# Antibody replacements at a helical surface of a DUF5333 protein

The surface covered by this antibody Fv was a mostly helical patch on a DUF5333 domain-containing protein from Roseobacteraceae. It combined hydrophobic side chains, several acidic groups and the exposed backbone at the end of the target chain.

Target: MPEFLHRFSMRKTLWALVLPALWNAVWIPAAQGAPQSDPPVDPRADNPLARDFAYCAGRLSAEAAHREDRELMALKREMQDLLAAVIAPEAAPSYEELRIAGHVSQTELLALSRFSFDTEEAHRAEALAESNIRQCREMLLGG

Starting Fv: VH: QVQLVQSGAEVKKPGSSVKVSCKASGGYFAVYFIHWVRQAPGQGLEWIGRIRLLNGKTNYNQKFKGRATITADKSTSTAYMELSSLRSEDTAVYYCARFPLSGPEPDDYWGQGTLVTVSS VL: QIQLTQSPSSLSASVGDRVTITCSASSSVSQLYWYQQKPGKAPKAWIYQTTSLASGVPSRFSGSGSGTDYTLTISSLQPEDFATYYCQQNYGSHVTFGGGTKVEIK

Predicted complex (target, then binder):
């Protein structure tokens, strides 16, 4: 899931060629209500670094809540600070949606790892949940 | 796209100090650590410390605590490393670097290196 | 602070040989990194996150290991592989490099 969103966001050039043509008639009037089914893409929402920070803040939040882990809560806060440093304030709602998606996704993996009757699925969910947190920690602490 | 450009070579006397600069261009430098690594002639790589430009957060190799000071100027995207009380053993090439981040294809970036020679 | 011990410190091998370089950590690390350095040049990341090849690195290189013991393997040594290889860990707030392994082609 996160790899798909990351790859999709890296294709901004292709999206720009297609979406402006498809959206032209709906997009232009600022005073008129645009359809809410597909909001305008904020250029900062296509920032791969900011998307990674937002999604990881959500994953860390879910894991910290699951484990009641103060260190993970502190890492989540640091990830939010890095996110704030690379986005304009007006882009914050778009990245908040990504943070929520990361939180929900990680929560679902933690639920599958504990409650799935399919032991192979439970093991894959546990491994993926751990891998997600390891990647987020390395992004924040490495480099 | 990403580039780290260091100040030029220096010749110093024992007991003095040296300050090497590292100007970063391209990318989101404020959120990354800039690391300082040195290499004495014929020797291995030795980590000195790092700084995150966004908040000035630093970490130092214990060996250099008290002698190395790493700072940054966010307005010019420049990191600095100052080494004091120089000895002949400090003769080395000094690099600034951005190490790989986690991810499928993390890139590393290194400055060109700054030779610091300490001799009488 | 975690110490990294590389072995051997140097080796000579023929083109086509399989070469293995080891890196042993004084305590468990999460991931290990490998750098290649040629004389007169800055190091370059070669293997990141223990097993992943950096951009442009030939498939004859591989990395493996976990915990405290890690390896870099060259399956069929080529003349351009003459270099010094360093392992590195960057877990937490401190970075450590291994002492390096100089690979010479006979």

All structures and outcomes here are predictions from a structural model, plausible but not verified by measurement. Binder residues are marked HC (heavy chain) or LC (light chain), and numbering is sequential along each chain. Each round was compared with the baseline, the best design up to that point.

## 1. HC S102G and LC Q49Y

The variant carrying HC S102G and LC Q49Y was predicted to bind the target less well. HC S102, in CDR-H3, had only grazed target Q135, E138 and M139, while LC Q49, in CDR-L2, had brushed target E138. The variant could not be placed reliably on the target, and this round alone could not apportion the loss. Neither replacement was kept.

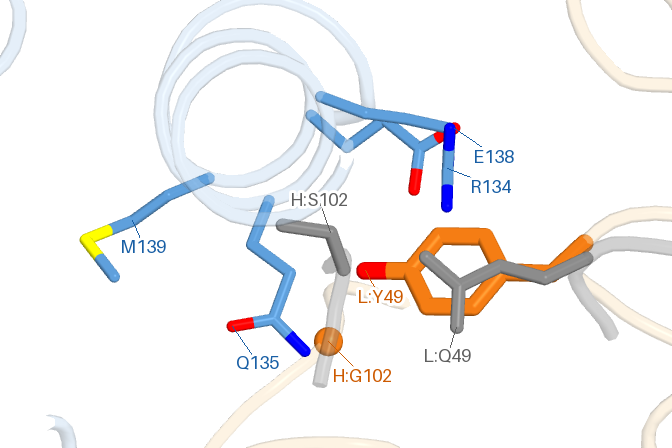
HC S102G and LC Q49Y near target R134, Q135, E138 and M139, with old side chains in gray, new ones in orange and target residues in blue. The close-ups each come from a single predicted structure, whose polar contacts are dashed; the text goes by what most predictions agree on, which may be fewer bonds.

## 2. LC Q49Y

Modelling placed LC Q49Y alone below the baseline. Glutamine's marginal contact with target E138 again gave way to an uncertain binding position, perhaps because the site had little room for an aromatic ring. Tyrosine was thus sufficient for a loss, leaving the effect of HC S102G unresolved. Glutamine stayed.

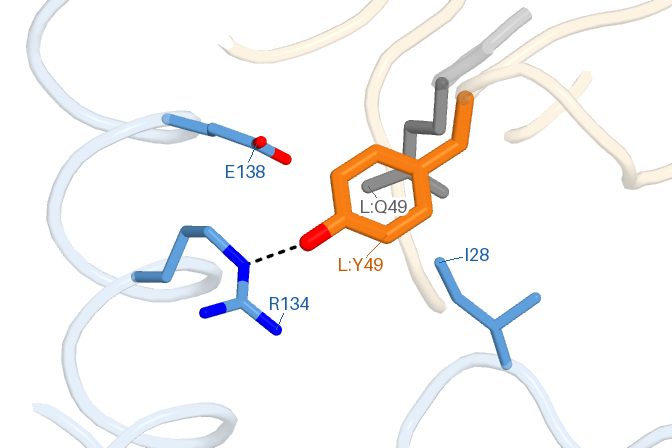
LC Q49Y with target I28, R134 and E138.

## 3. HC Y28K

For engagement of the target, the predicted outcome of HC Y28K was a loss. This CDR-H1 tyrosine had hydrogen-bonded to target N47 and rested against target L49 and V86. Lysine yielded no dependable model of the complex, possibly because its charge suited those hydrophobic neighbors poorly. It was discarded.

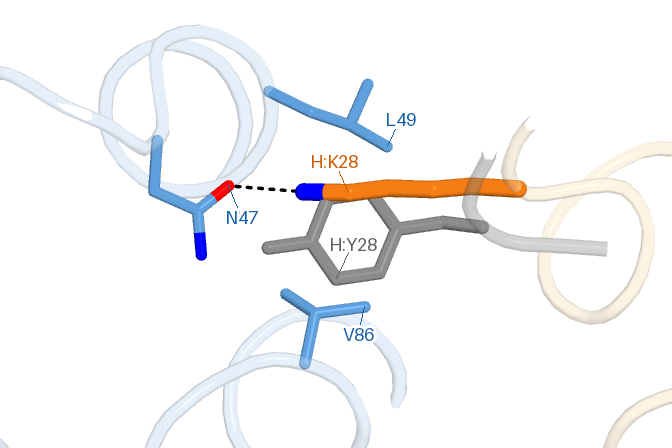
HC Y28K with target N47, L49 and V86.

## 4. HC P104S

HC P104S brought a large gain in predicted binding. Proline at this CDR-H3 position had made no lasting target contact, whereas serine hydrogen-bonded to target D52. Unlike proline, serine can donate hydrogen bonds to a carboxylate, and it may also have relaxed the loop. Although HC L101 lost its contact with target G143, the variant became the baseline.

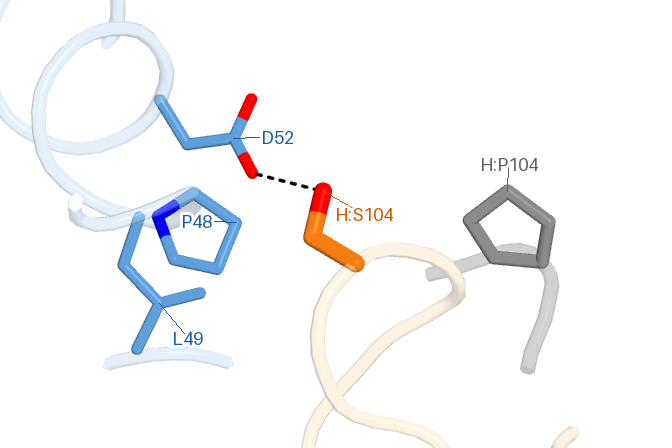
HC P104S with target P48, L49 and D52, the old binder laid onto the new pose.

## 5. HC G103L and LC Q31Y

Relative to the baseline, HC G103L with LC Q31Y raised the expected affinity. In CDR-L1, glutamine had lain against target E138. Tyrosine kept that contact, reached target R134 and hydrogen-bonded to target Q135, consistent with a broad ring and hydroxyl suiting a polar helix face. Elsewhere, LC N90 gained a hydrogen bond to target E138, and target L49 gained contact with HC Y28 while losing HC E105.

Neither residue at HC 103, in CDR-H3, touched the target consistently, but an effect on loop shape could not be excluded. Credit therefore went to the pair, and both were carried forward.

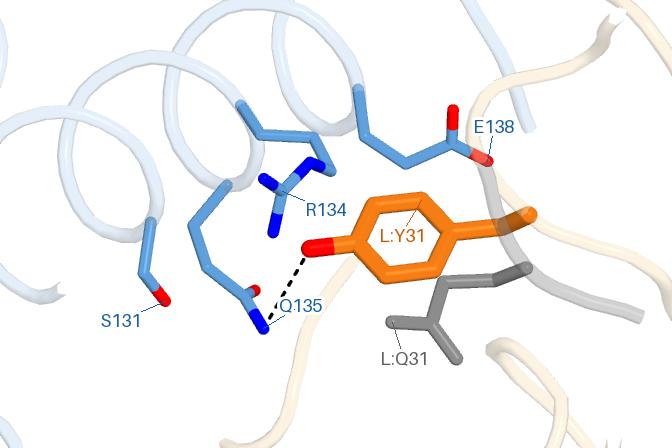
LC Q31Y with target S131, R134, Q135 and E138.

## 6. LC T51S

The LC T51S variant was predicted to bind about as well as the baseline. Neither side chain at this CDR-L2 position held a target contact, so losing a methyl group probably mattered little. HC H35 gained a hydrogen bond to the backbone of target G143, and HC E105 regained target L49, without net benefit. Threonine was retained.

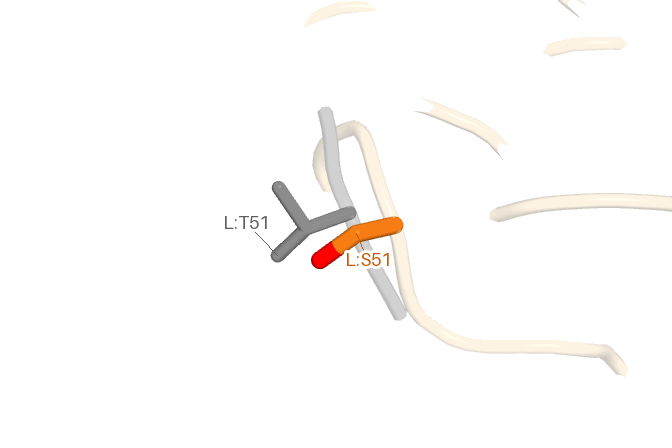
LC T51S, with no target residue close enough to be drawn.

## 7. HC S104M

Modelling put HC S104M far below the baseline. Methionine leaned on target P48 but gave up serine's hydrogen bond to target D52. HC V31 also parted from target F53, and LC N90 lost its bond to target E138. Since both proline and methionine fared much worse than serine, the position appeared to favor a small hydrogen-bond donor. Serine stayed.

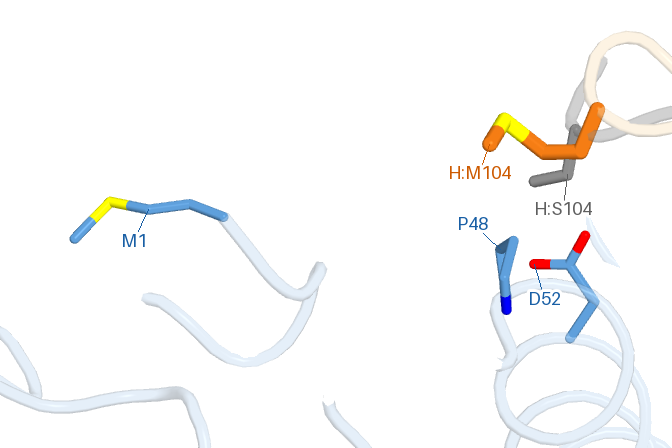
HC S104M with target M1, P48 and D52.

## 8. HC S102N

HC S102N left predicted engagement essentially unchanged. Serine had only skimmed target D52 and M139, while asparagine's longer amide hydrogen-bonded to target D52. HC S104 picked up target P48, and HC E105 replaced HC Y28 against target L49. The new bond may have added little because HC S104 already served the same carboxylate. Asparagine was not adopted.

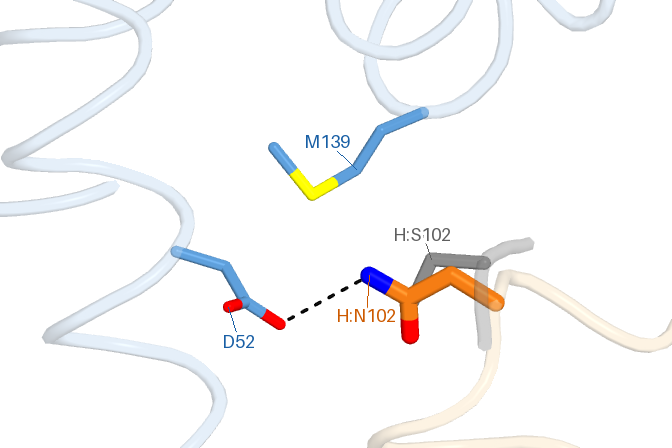
HC S102N with target D52 and M139.

## 9. HC R50I

The outcome of HC R50I was a large loss of computed binding. This CDR-H2 arginine had hydrogen-bonded to the backbone of target L141. Isoleucine's short, nonpolar side chain could not supply that bond, but the variant had no trustworthy pose from which to establish the cause. Arginine remained.

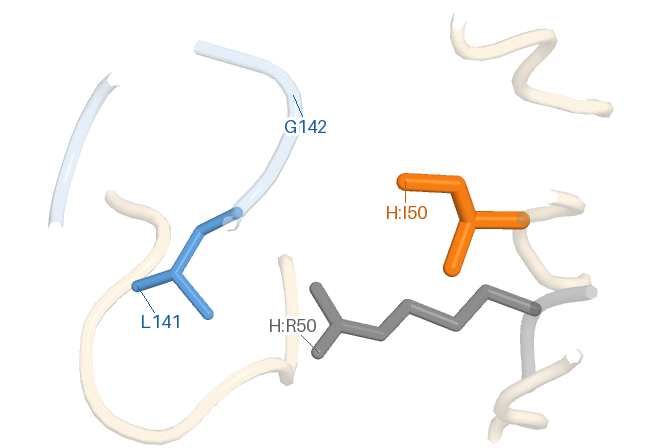
HC R50I with target L141 and G142.

## 10. HC Y28L

HC Y28L neither raised nor lowered the expected affinity appreciably. Tyrosine had contacted target R44, N47, L49 and V86, with a hydrogen bond to the asparagine. Leucine instead met target P43 and V86, while HC L101 took up target L49. Set beside the lysine result, this suggested that hydrophobic contact mattered more here than the hydrogen bond. The baseline kept tyrosine.

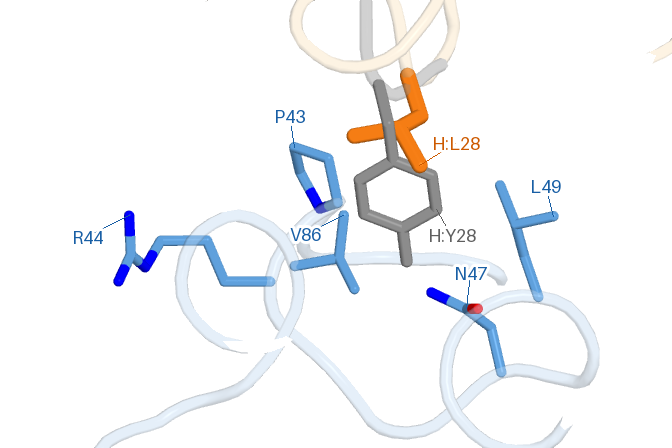
HC Y28L with target P43, R44, N47, L49 and V86.

## 11. LC S30N

The LC S30N variant was predicted to bind much like the baseline. Both small polar residues at this CDR-L1 position sat against target R134, so the amide apparently offered nothing extra. HC E105 gained contact with target L49, but the replacement was not carried forward.

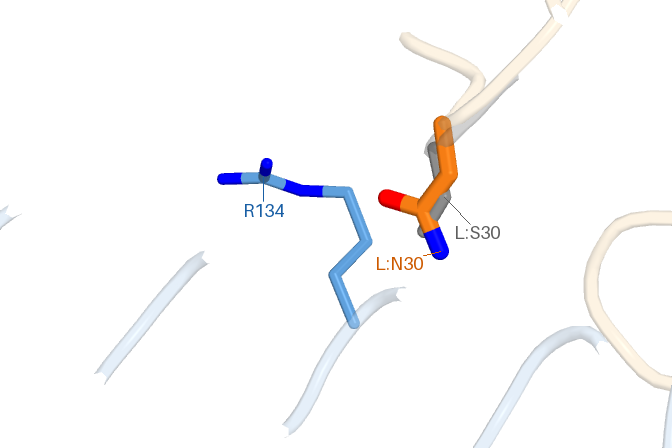
LC S30N with target R134.

## 12. HC L53A

The prediction for HC L53A placed it above the baseline. Neither leucine nor alanine at this CDR-H2 position engaged the target steadily. The only added contact, HC E105 against target L49, had also appeared in neutral variants, so the contacts did not explain the gain. A smaller side chain may have let the loop settle more comfortably. Alanine joined the baseline.

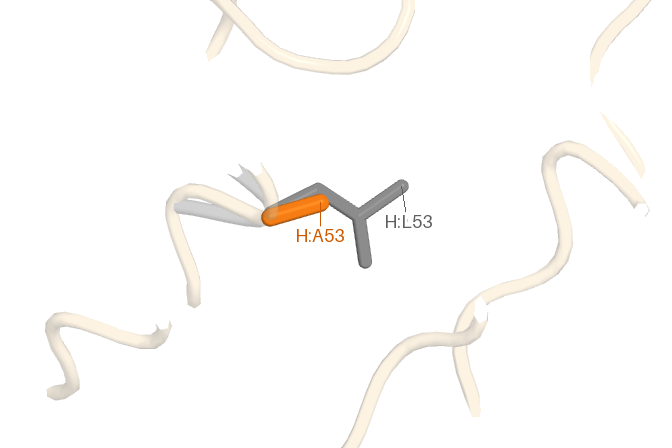
HC L53A, with no target residue near enough to be shown.

## 13. LC S30G

For modelled engagement, LC S30G made no real difference. Removing the side chain reduced the contact with target R134 to a glancing one. With serine, asparagine and glycine performing alike, that contact seemed to contribute little. Serine was kept.

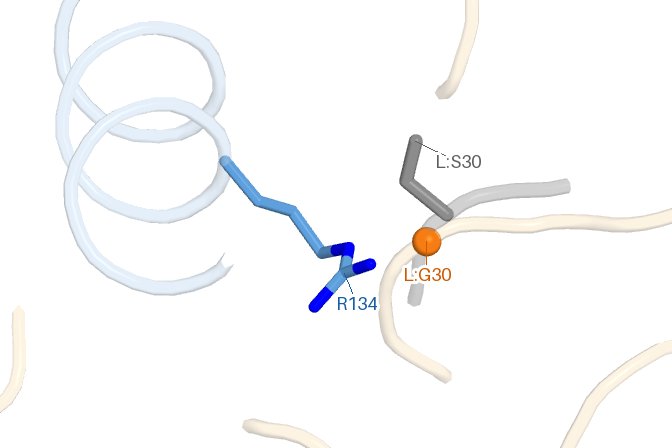
LC S30G with target R134.

## 14. HC R50L

HC R50L produced no real change in predicted binding. Leucine lost arginine's bond to the backbone of target L141 and made no stable contact of its own. HC R52 exchanged its bond to the backbone of target L140 for a salt bridge with target E78, LC N90 let go of target G142, and HC F33 gained contacts with target L140 and L141.

These rearrangements may have compensated for the missing bond, whose absence alone therefore could not explain round 9. Isoleucine's branching next to the backbone may have been harder to accommodate. Arginine stayed.

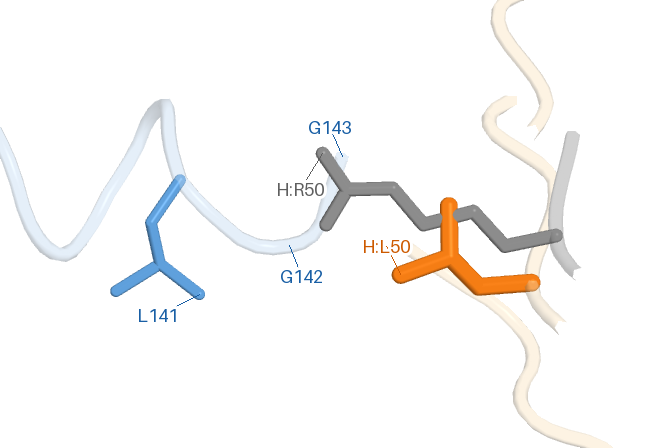
HC R50L with target L141, G142 and G143.

## The resulting design and the target's preferences

The best design overall carried HC L53A, HC G103L, HC P104S and LC Q31Y. It was predicted to bind far better than the starting Fv, with a confidently modelled interface.

Final Fv: VH: QVQLVQSGAEVKKPGSSVKVSCKASGGYFAVYFIHWVRQAPGQGLEWIGRIRALNGKTNYNQKFKGRATITADKSTSTAYMELSSLRSEDTAVYYCARFPLSLSEPDDYWGQGTLVTVSS VL: QIQLTQSPSSLSASVGDRVTITCSASSSVSYLYWYQQKPGKAPKAWIYQTTSLASGVPSRFSGSGSGTDYTLTISSLQPEDFATYYCQQNYGSHVTFGGGTKVEIK

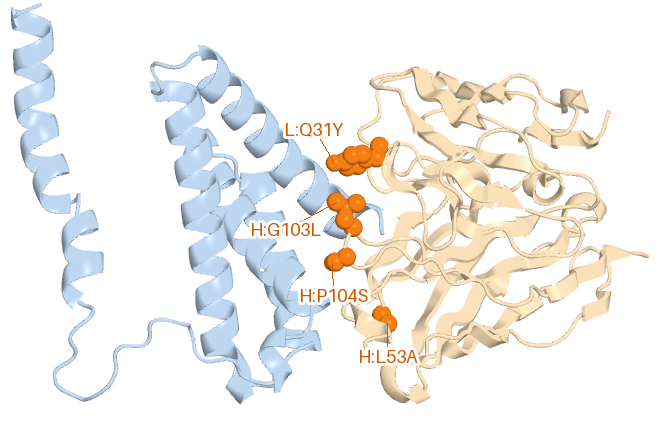
The whole final complex, with the target in pale blue, the binder in pale orange and side chains that differ from the start as orange spheres.

The predictions favored a binder that covered hydrophobic surface and supplied hydrogen-bond donors to acids and exposed backbone. HC Y28, V31, Y32, L54 and L101 together covered target L49, F53, L82, A85, V86 and M139. Among the target's acids, D52 paired with HC S102 and S104, E78 with HC K57, and E138 with LC Y33. HC H35, R50 and R52, with LC N90, bonded to the target backbone from L140 to G143. Many of these positions were never varied.

The clearest preference was for a small donor, serine, at HC 104. The predictions also favored alanine over leucine at HC 53, and tyrosine at LC 31 together with leucine at HC 103. They accepted tyrosine or leucine at HC 28, arginine or leucine at HC 50, and the small residues tried at LC 30 and LC 51, while HC 102 tolerated asparagine. They argued against proline or methionine at HC 104, lysine at HC 28, isoleucine at HC 50 and tyrosine at LC 49.